Mutating an antibody Fv against a Flavobacterium Hpt domain

The target, an Hpt domain-containing protein from Flavobacterium sp.: MAINYNLAKVFALADGDTDFVLKIARIFVEDVPKDLKELEKAIKQKKYEEAFLFAHKIKPSLELFGMLITHDDIILIESWAQLKGKRKEIAATFDSIKIQIGKAIKEIKKDYSIQ

The starting antibody Fv, with its heavy and light variable domains: VH: QVQLLQGGAGLLKPSETLSLTCAVYGGSFRLYRWSWIRQPPGKGLEWIGEIKHNGRANYNPSLESRISISVDTSKNQVFLRVRFVTAADTAVYFCSGRGILTAGDPALDIWGQGTMVTVSS VL: DIVMTQSPLSLPVTPGEPASISCRSSQSLVLSNGYSNLVWYLQKPGQAPHLLIYLASFRDSGVPGRFSGSGSGTDFTLKISRVEVEDVGVYYCMQKSNGRFTFGQGTKLEIK

This is the structural model for those sequences.
Amino acid sequence: MAINYNLAKVFALADGDTDFVLKIARIFVEDVPKDLKELEKAIKQKKYEEAFLFAHKIKPSLELFGMLITHDDIILIESWAQLKGKRKEIAATFDSIKIQIGKAIKEIKKDYSIQ
Amino acid sequence: QVQLLQGGAGLLKPSETLSLTCAVYGGSFRLYRWSWIRQPPGKGLEWIGEIKHNGRANYNPSLESRISISVDTSKNQVFLRVRFVTAADTAVYFCSGRGILTAGDPALDIWGQGTMVTVSS
Amino acid sequence: DIVMTQSPLSLPVTPGEPASISCRSSQSLVLSNGYSNLVWYLQKPGQAPHLLIYLASFRDSGVPGRFSGSGSGTDFTLKISRVEVEDVGVYYCMQKSNGRFTFGQGTKLEIK
């Protein structure tokens, strides 16, 4: 049983199609880190609209993969961007998101034999 | 690049059943929610309903009793049926898609070309 | 359930002049992230609608910079800084809540 993600919603979408499950896992592993890198860059540069857009883009994938705590943290990033907050206010939240996504990706790659 | 190609058309008589098809190309059918929208001549847009790939649909309550939306996921097709049509059902009918992993949620970001349906009086 | 009300319903303009379209919702469209869930479409003559603006203020890819959306909560505005002839058509605001979409009545933008 995976500790850092849950594919119950992906299995419900797949309806027995195992190739679909693998495709979705590959998309997560490939796309989420890229968006996360852009989010980090936007936070450091105080580009609030970009930070919101990348956090917002990542958010549905976190829900789909059952990463509920990380999903709640990404909502905090969205709100921080809306309020044009200070970097120090969100740094710990972003670091937690980075760690949790990294753990989930490591597990997904192992479970589905993805490079 | 997802593309929607609409099929079916017509001139219908009152009380007949309208049947329309929307074929989906170039994308993952399961990652979208599919809607039907209609537009009577010279009037605004009216949402008819939305369906998931698993066949669960959600309808505009004002139209629900006569409407069914269905899918054939193996063929990437979405269907609309409207029973007991009247002249009030004369409209252009659009199919449209909403990606569940896009930043533009809830926007309907892909649209078919529209199908004109005329119900004679 | 949520009613979307646009004004004006008809908007004759001279090319090169600004245009402004208002949309009001009967209930707040504010999401938990603080943005409002309001979409703008343009339907050019003889075409399907196409997306202009989402989340009240974000332009879709390829939409010219002369289009801008603003507003929050219940009151929203679409502005065109300098109207061009290809901007002719009907503009719709839209929202989604409780699994249901509702559109404004449309604003027909015409060249004088």

The site was mostly helical, and the two antibody chains divided it between them. The heavy chain met target L13, A14, F20 and I24 and the loop residue D17 through CDR-H1 and CDR-H2, while CDR-H3 reached target H56, P60 and L64. The light chain covered target E49, F52, H56, E78 and Q82.

All structures and binding effects described here are a model's predictions, not measurements. Residues are numbered sequentially along each chain, without a standard antibody scheme. Each mutant was made from, and compared with, the best design up to that point, called the incumbent.

Mutant 1. Heavy L101→M was predicted to be damaging. The leucine, in CDR-H3, had rested against target P60 and L64, whereas the methionine version could not be placed reliably on the target. Methionine is also hydrophobic, but it is unbranched and more flexible, so it may have filled this nonpolar patch less well. The starting design remained the incumbent.

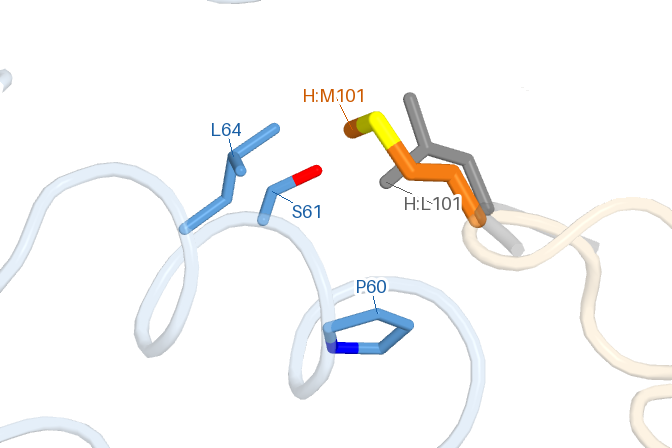
Heavy L101→M near target P60, S61 and L64, with the old side chain in gray, the new one in orange and the target residues in blue. The close-ups each come from a single predicted structure, whose polar contacts are dashed; the text goes by what most predictions agree on, which may be fewer bonds.

Mutant 2. With light S57→K, predicted affinity increased. The serine, in CDR-L2, had made no consistent contact with the target, but the lysine formed a salt bridge with target E49. A long, positively charged side chain apparently brought within reach an acidic group that serine was too short to use. This mutant became the incumbent.

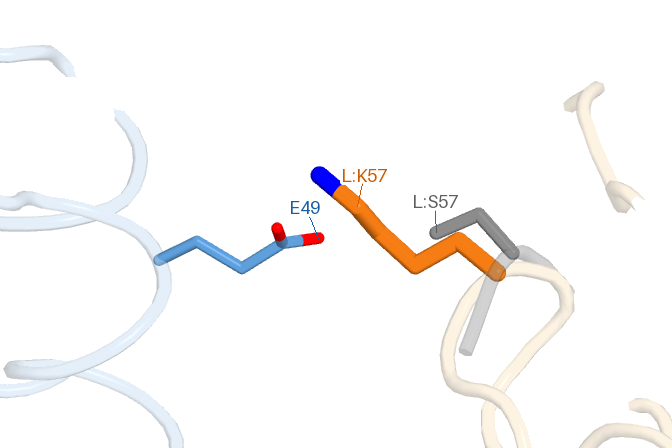
Light S57→K beside target E49.

Mutant 3. Heavy L31→I brought a large predicted loss. This CDR-H1 leucine had lain against target F20 and I24, and with isoleucine no dependable binding arrangement emerged. The two residues are equal in size, but isoleucine branches closer to the backbone, which this version of the antibody may have accommodated poorly. Without a trustworthy structure, the cause stayed uncertain. Leucine was retained.

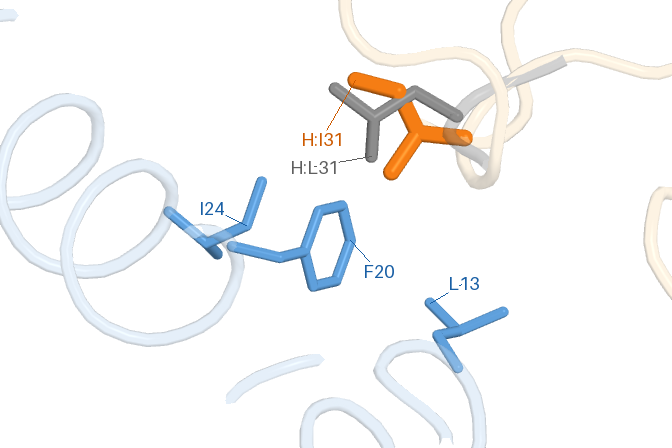
Heavy L31→I with target L13, F20 and I24.

Mutant 4. Heavy R30→S was predicted to destabilize the complex severely. From CDR-H1, the arginine had hydrogen-bonded to the backbone of target L13 and A14, leaned on A14 and F20, and formed a salt bridge with D17. The serine mutant had no well-defined position on the target. Such a short side chain probably could not span the nonpolar surface and the acidic loop as arginine had. The incumbent was unchanged.

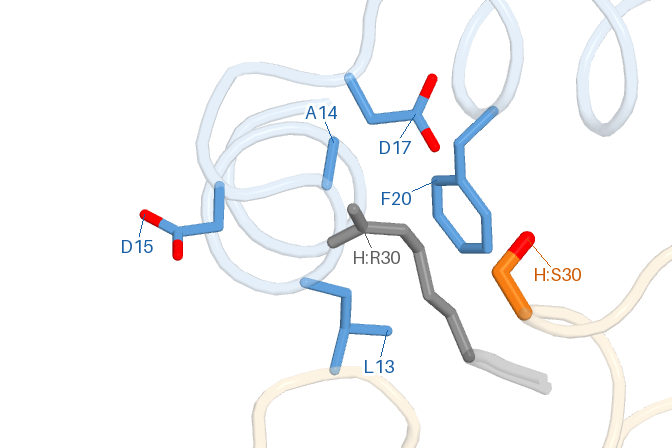
Heavy R30→S among target L13, A14, D15, D17 and F20.

Mutant 5. Heavy G104→S + light L31→E was predicted to be advantageous. Neither position, the first in CDR-H3 and the second in CDR-L1, made lasting contact with the target before or after. Nearby, light N33 regained a contact with target E78 that it had shown in the starting design. An indirect effect on loop shape was possible, but the contacts offered no clear explanation, and neither mutation could be credited separately. Both passed into the new incumbent.

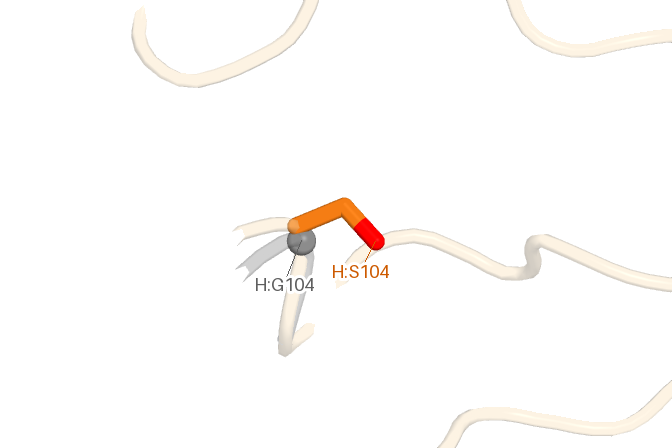
Heavy G104→S, with no target residue near enough to be drawn.

Mutant 6. Heavy S28→T left predicted affinity essentially unchanged. The serine, in CDR-H1, had only grazed target F20. Threonine settled against that ring and formed a hydrogen bond with target K23, yet these added contacts brought no evident benefit. A hydrogen bond to an exposed lysine competes with water and may have been worth little. The mutation was not adopted.

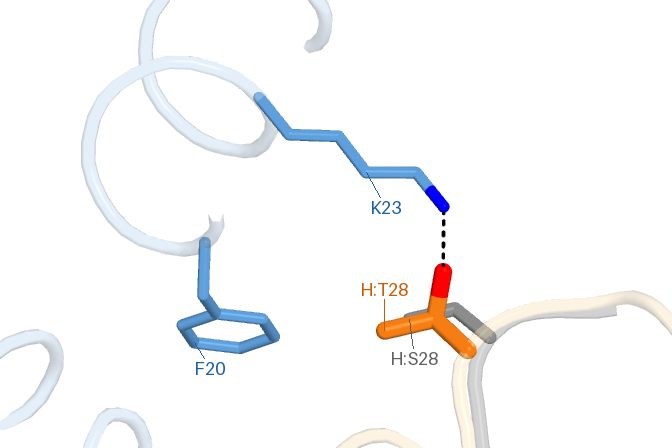
Heavy S28→T next to target F20 and K23.

Mutant 7. Heavy S28→L was predicted to boost binding. Where serine had just brushed target F20, leucine lay across F20, K23 and I27. Lysine has a hydrocarbon stem beneath its charge, so these residues could together offer a largely nonpolar surface. Comparison with threonine suggested that covering this surface mattered more than hydrogen-bonding at its edge. This mutant took over as the incumbent.

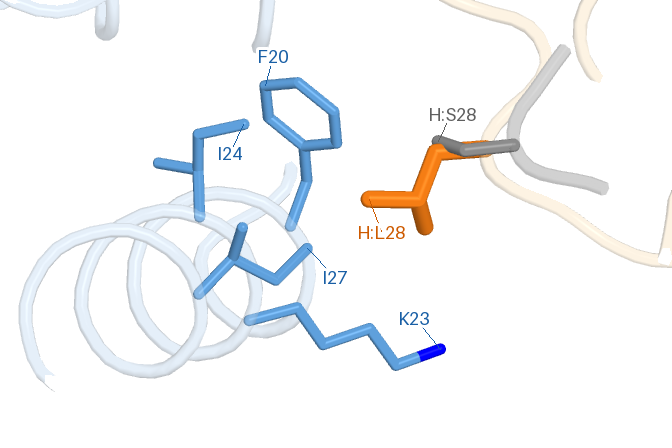
Heavy S28→L with target F20, K23, I24 and I27.

Mutant 8. Heavy P106→N gave a predicted gain. Neither proline nor asparagine at this CDR-H3 position engaged the target consistently. Its neighbor, heavy D105, however, now pressed against target H56 and hydrogen-bonded to it, while light L55 lost its contact with the same histidine. Removing the proline ring may have freed the backbone to bring the aspartate into place, an example of how a residue might act without touching the target itself. The mutation joined the incumbent.

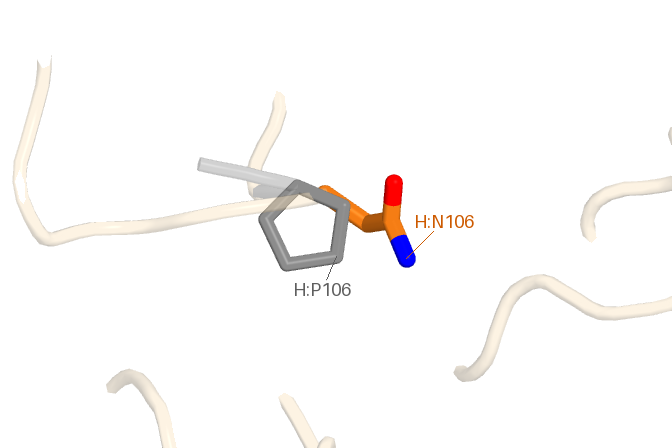
Heavy P106→N, which has no target residue close enough to appear.

Mutant 9. Heavy L31→I, made again in the current incumbent, was predicted to be tolerated. Isoleucine kept the contacts that leucine had made with target F20 and I24. The severe loss in mutant 3 therefore depended on the rest of the antibody. The mutations acquired since then, including the nearby heavy L28, may have secured the interface enough to absorb a change in branching. With nothing gained, leucine stayed.

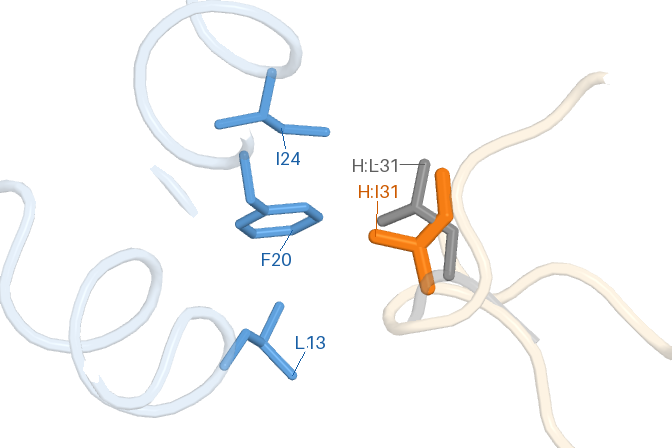
Heavy L31→I in the later background, with target L13, F20 and I24.

Mutant 10. Predicted affinity decreased with heavy A103→D. The alanine, in CDR-H3, had touched target K57 and formed a backbone hydrogen bond with target H56. Aspartate still touched the lysine, but it made no salt bridge, and the hydrogen bond disappeared. The larger, charged side chain may have shifted the loop away from the histidine, so a nearby opposite charge was evidently not enough. Alanine was kept.

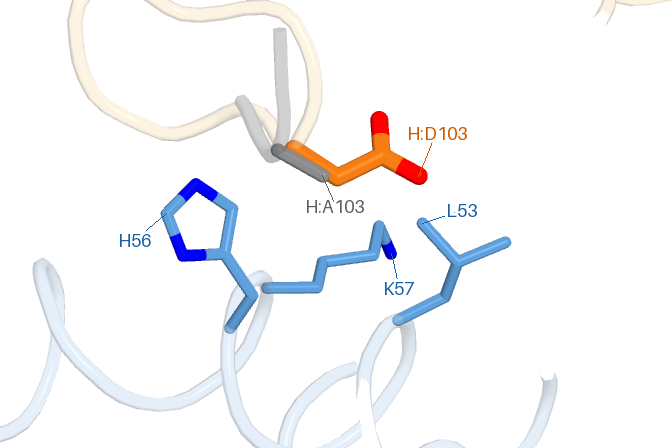
Heavy A103→D near target L53, H56 and K57.

Mutant 11. Heavy L101→V was predicted to diminish binding. Leucine had reached both target P60 and L64, while valine, one carbon shorter, reached only P60. Together with the methionine result, this suggested that hydrophobicity alone was insufficient and that the patch called for both the length and the shape of leucine. The incumbent stood.

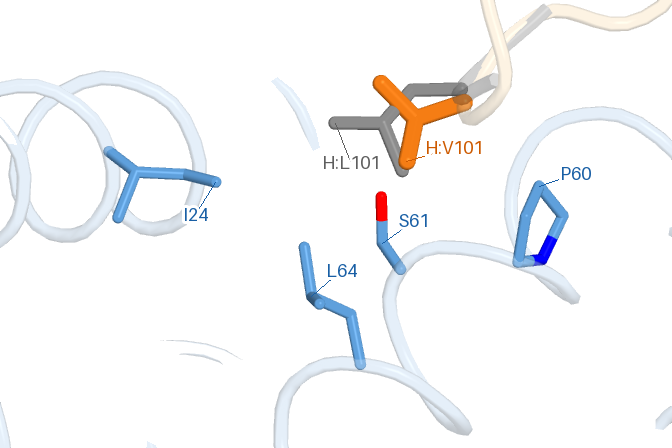
Heavy L101→V with target I24, P60, S61 and L64.

Mutant 12. Light Y35→A was predicted to be neutral. The tyrosine, in CDR-L1, had contacted target F52 and Q82, and alanine retained only the contact with F52. Since the loss of a whole aromatic ring cost nothing discernible, the contact with Q82 probably contributed little. The mutation offered no improvement, and the incumbent kept its tyrosine.

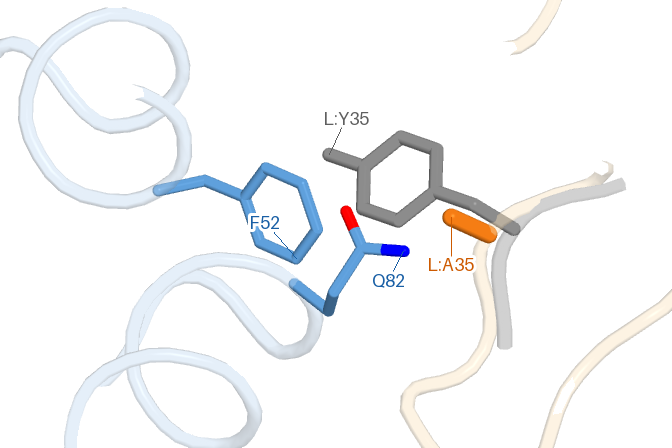
Light Y35→A beside target F52 and Q82.

Mutant 13. Heavy L28→P produced a predicted loss. Leucine had covered target F20, K23 and I27, but proline only skimmed F20. In CDR-H3, heavy D105 also lost its hydrogen bond and close contact with target H56. Proline lacks the reach of leucine, as did serine and threonine, and its constrained backbone may also have altered how the heavy chain sat on the target. The mutant was discarded.

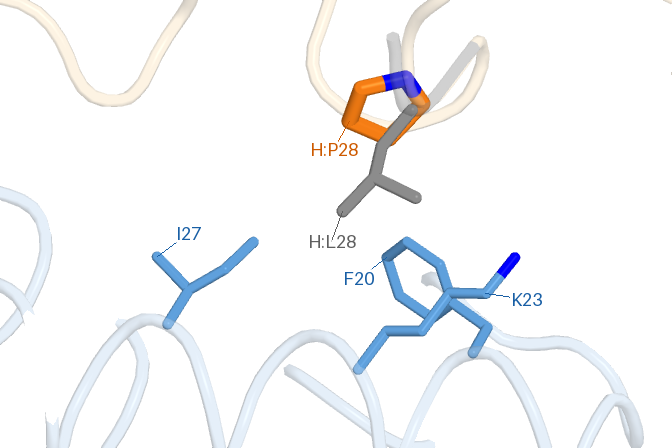
Heavy L28→P near target F20, K23 and I27.

Mutant 14. Heavy R30→S, repeated in this later background, was predicted to be damaging, though less so than in mutant 4. Serine kept the hydrogen bond to the backbone of target L13 and the contacts with L13 and F20, but it lost hold of A14 and gave up the salt bridge with D17. New contacts of heavy L28 with target I24 and of light K57 with target E49 did not compensate. The improved interface appeared to cushion the loss of arginine without making it harmless. Arginine remained.

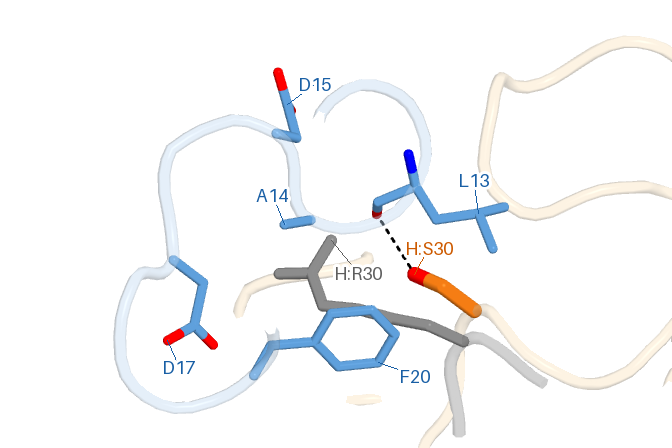
Heavy R30→S in the later background, among target L13, A14, D15, D17 and F20.

Mutant 15. Heavy L101→P was predicted to destabilize the complex greatly. Like valine, proline kept the contact with target P60 and lost that with L64. The disturbance also spread to both chains: heavy H53 lost its hydrogen bond to the backbone of target L13, and light F58 lost contact with target L53. Proline may have distorted CDR-H3 as well as shortening the side chain, which would explain why it fared worse than valine. The incumbent was retained.

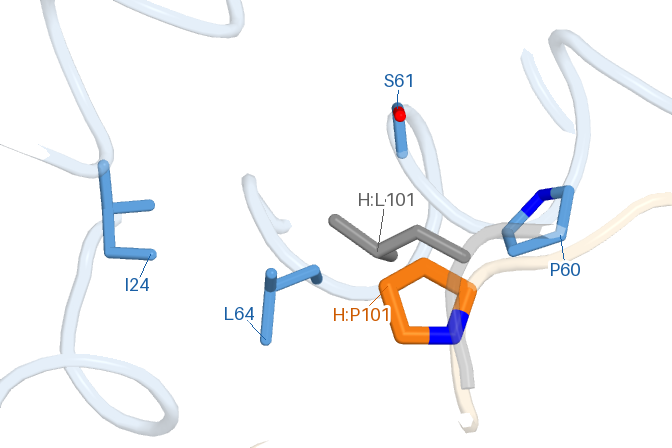
Heavy L101→P with target I24, P60, S61 and L64.

Mutant 16. Heavy R30→Q was predicted to be tolerated. Glutamine lost the hydrogen bonds to the backbone of target L13 and A14 and no longer touched A14, but it stayed against L13 and F20 and replaced the salt bridge to D17 with a hydrogen bond. Heavy H53 also gained a contact with target D15. Set beside serine, this suggested that a polar side chain long enough to reach D17 mattered more than a positive charge. The incumbent kept arginine.

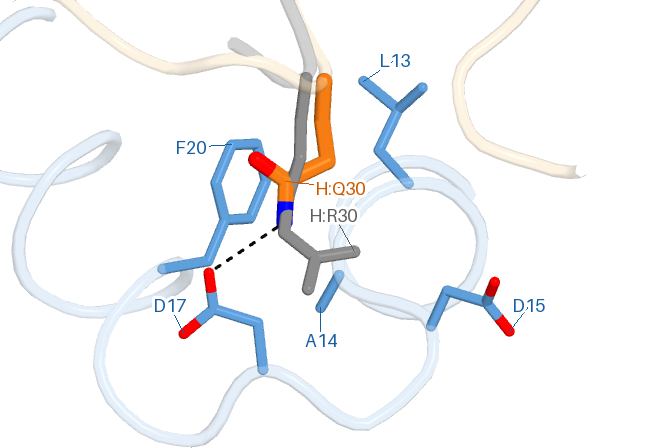
Heavy R30→Q with target L13, A14, D15, D17 and F20.

Mutant 17. Light F58→R was predicted to diminish binding. The phenylalanine, in CDR-L2, had rested on target E49, F52 and L53, whereas arginine touched only L53 and formed no salt bridge with E49. Light Y54, in the framework, also lost contact with target L53, although light Y35 gained one with target H56. A flat, nonpolar ring probably suited this surface better than a flexible, charged side chain, even though lysine had helped at the adjacent position. The mutation was rejected.

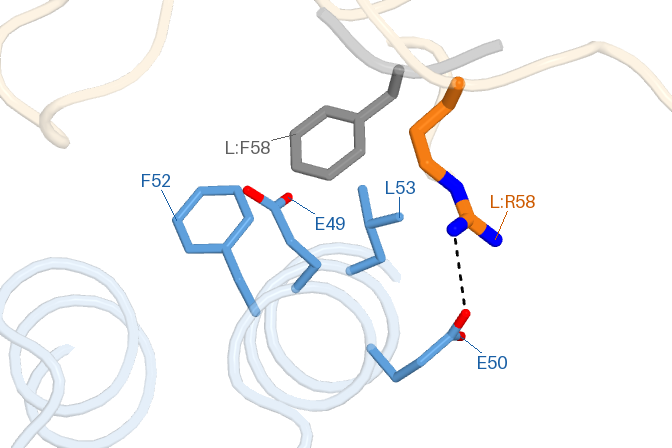
Light F58→R near target E49, E50, F52 and L53.

The best design overall was mutant 8, which was predicted to bind far better than the starting Fv and had a confidently modelled interface. It carried heavy S28→L + G104→S + P106→N and light L31→E + S57→K.

Its sequences: VH: QVQLLQGGAGLLKPSETLSLTCAVYGGLFRLYRWSWIRQPPGKGLEWIGEIKHNGRANYNPSLESRISISVDTSKNQVFLRVRFVTAADTAVYFCSGRGILTASDNALDIWGQGTMVTVSS VL: DIVMTQSPLSLPVTPGEPASISCRSSQSLVESNGYSNLVWYLQKPGQAPHLLIYLAKFRDSGVPGRFSGSGSGTDFTLKISRVEVEDVGVYYCMQKSNGRFTFGQGTKLEIK

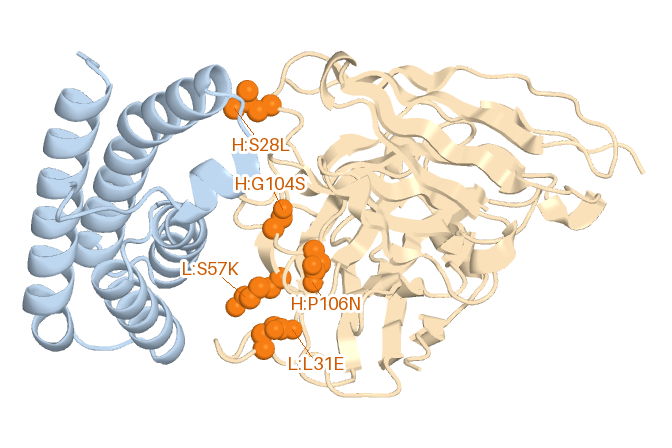
The whole final complex, with the target in pale blue, the antibody in pale orange and the side chains that differ from the start as orange spheres.

Against this target, the predictions favored close coverage of nonpolar patches on the helices. Leucine at heavy 28 spanned target F20, K23 and I27, and leucine at heavy 101 spanned target P60 and L64. Leucine at heavy 31 was the safer choice against target F20 and I24, since isoleucine served only in the improved background. On the light chain, the ring of F58 suited target F52 and L53, while the ring of Y35 appeared dispensable.

Around those patches, the predictions favored polar groups able to reach their partners: lysine at light 57 for target E49, and arginine or glutamine at heavy 30 for target D17. Target H56 was best engaged with a small alanine at heavy 103 and with heavy D105, which came into contact once asparagine replaced proline at heavy 106. Heavy S104 and light E31 were favored as a pair, for unclear reasons. The changes predicted to be worth avoiding were serine at heavy 30, proline at heavy 28 or 101, methionine or valine at heavy 101, aspartate at heavy 103 and arginine at light 58.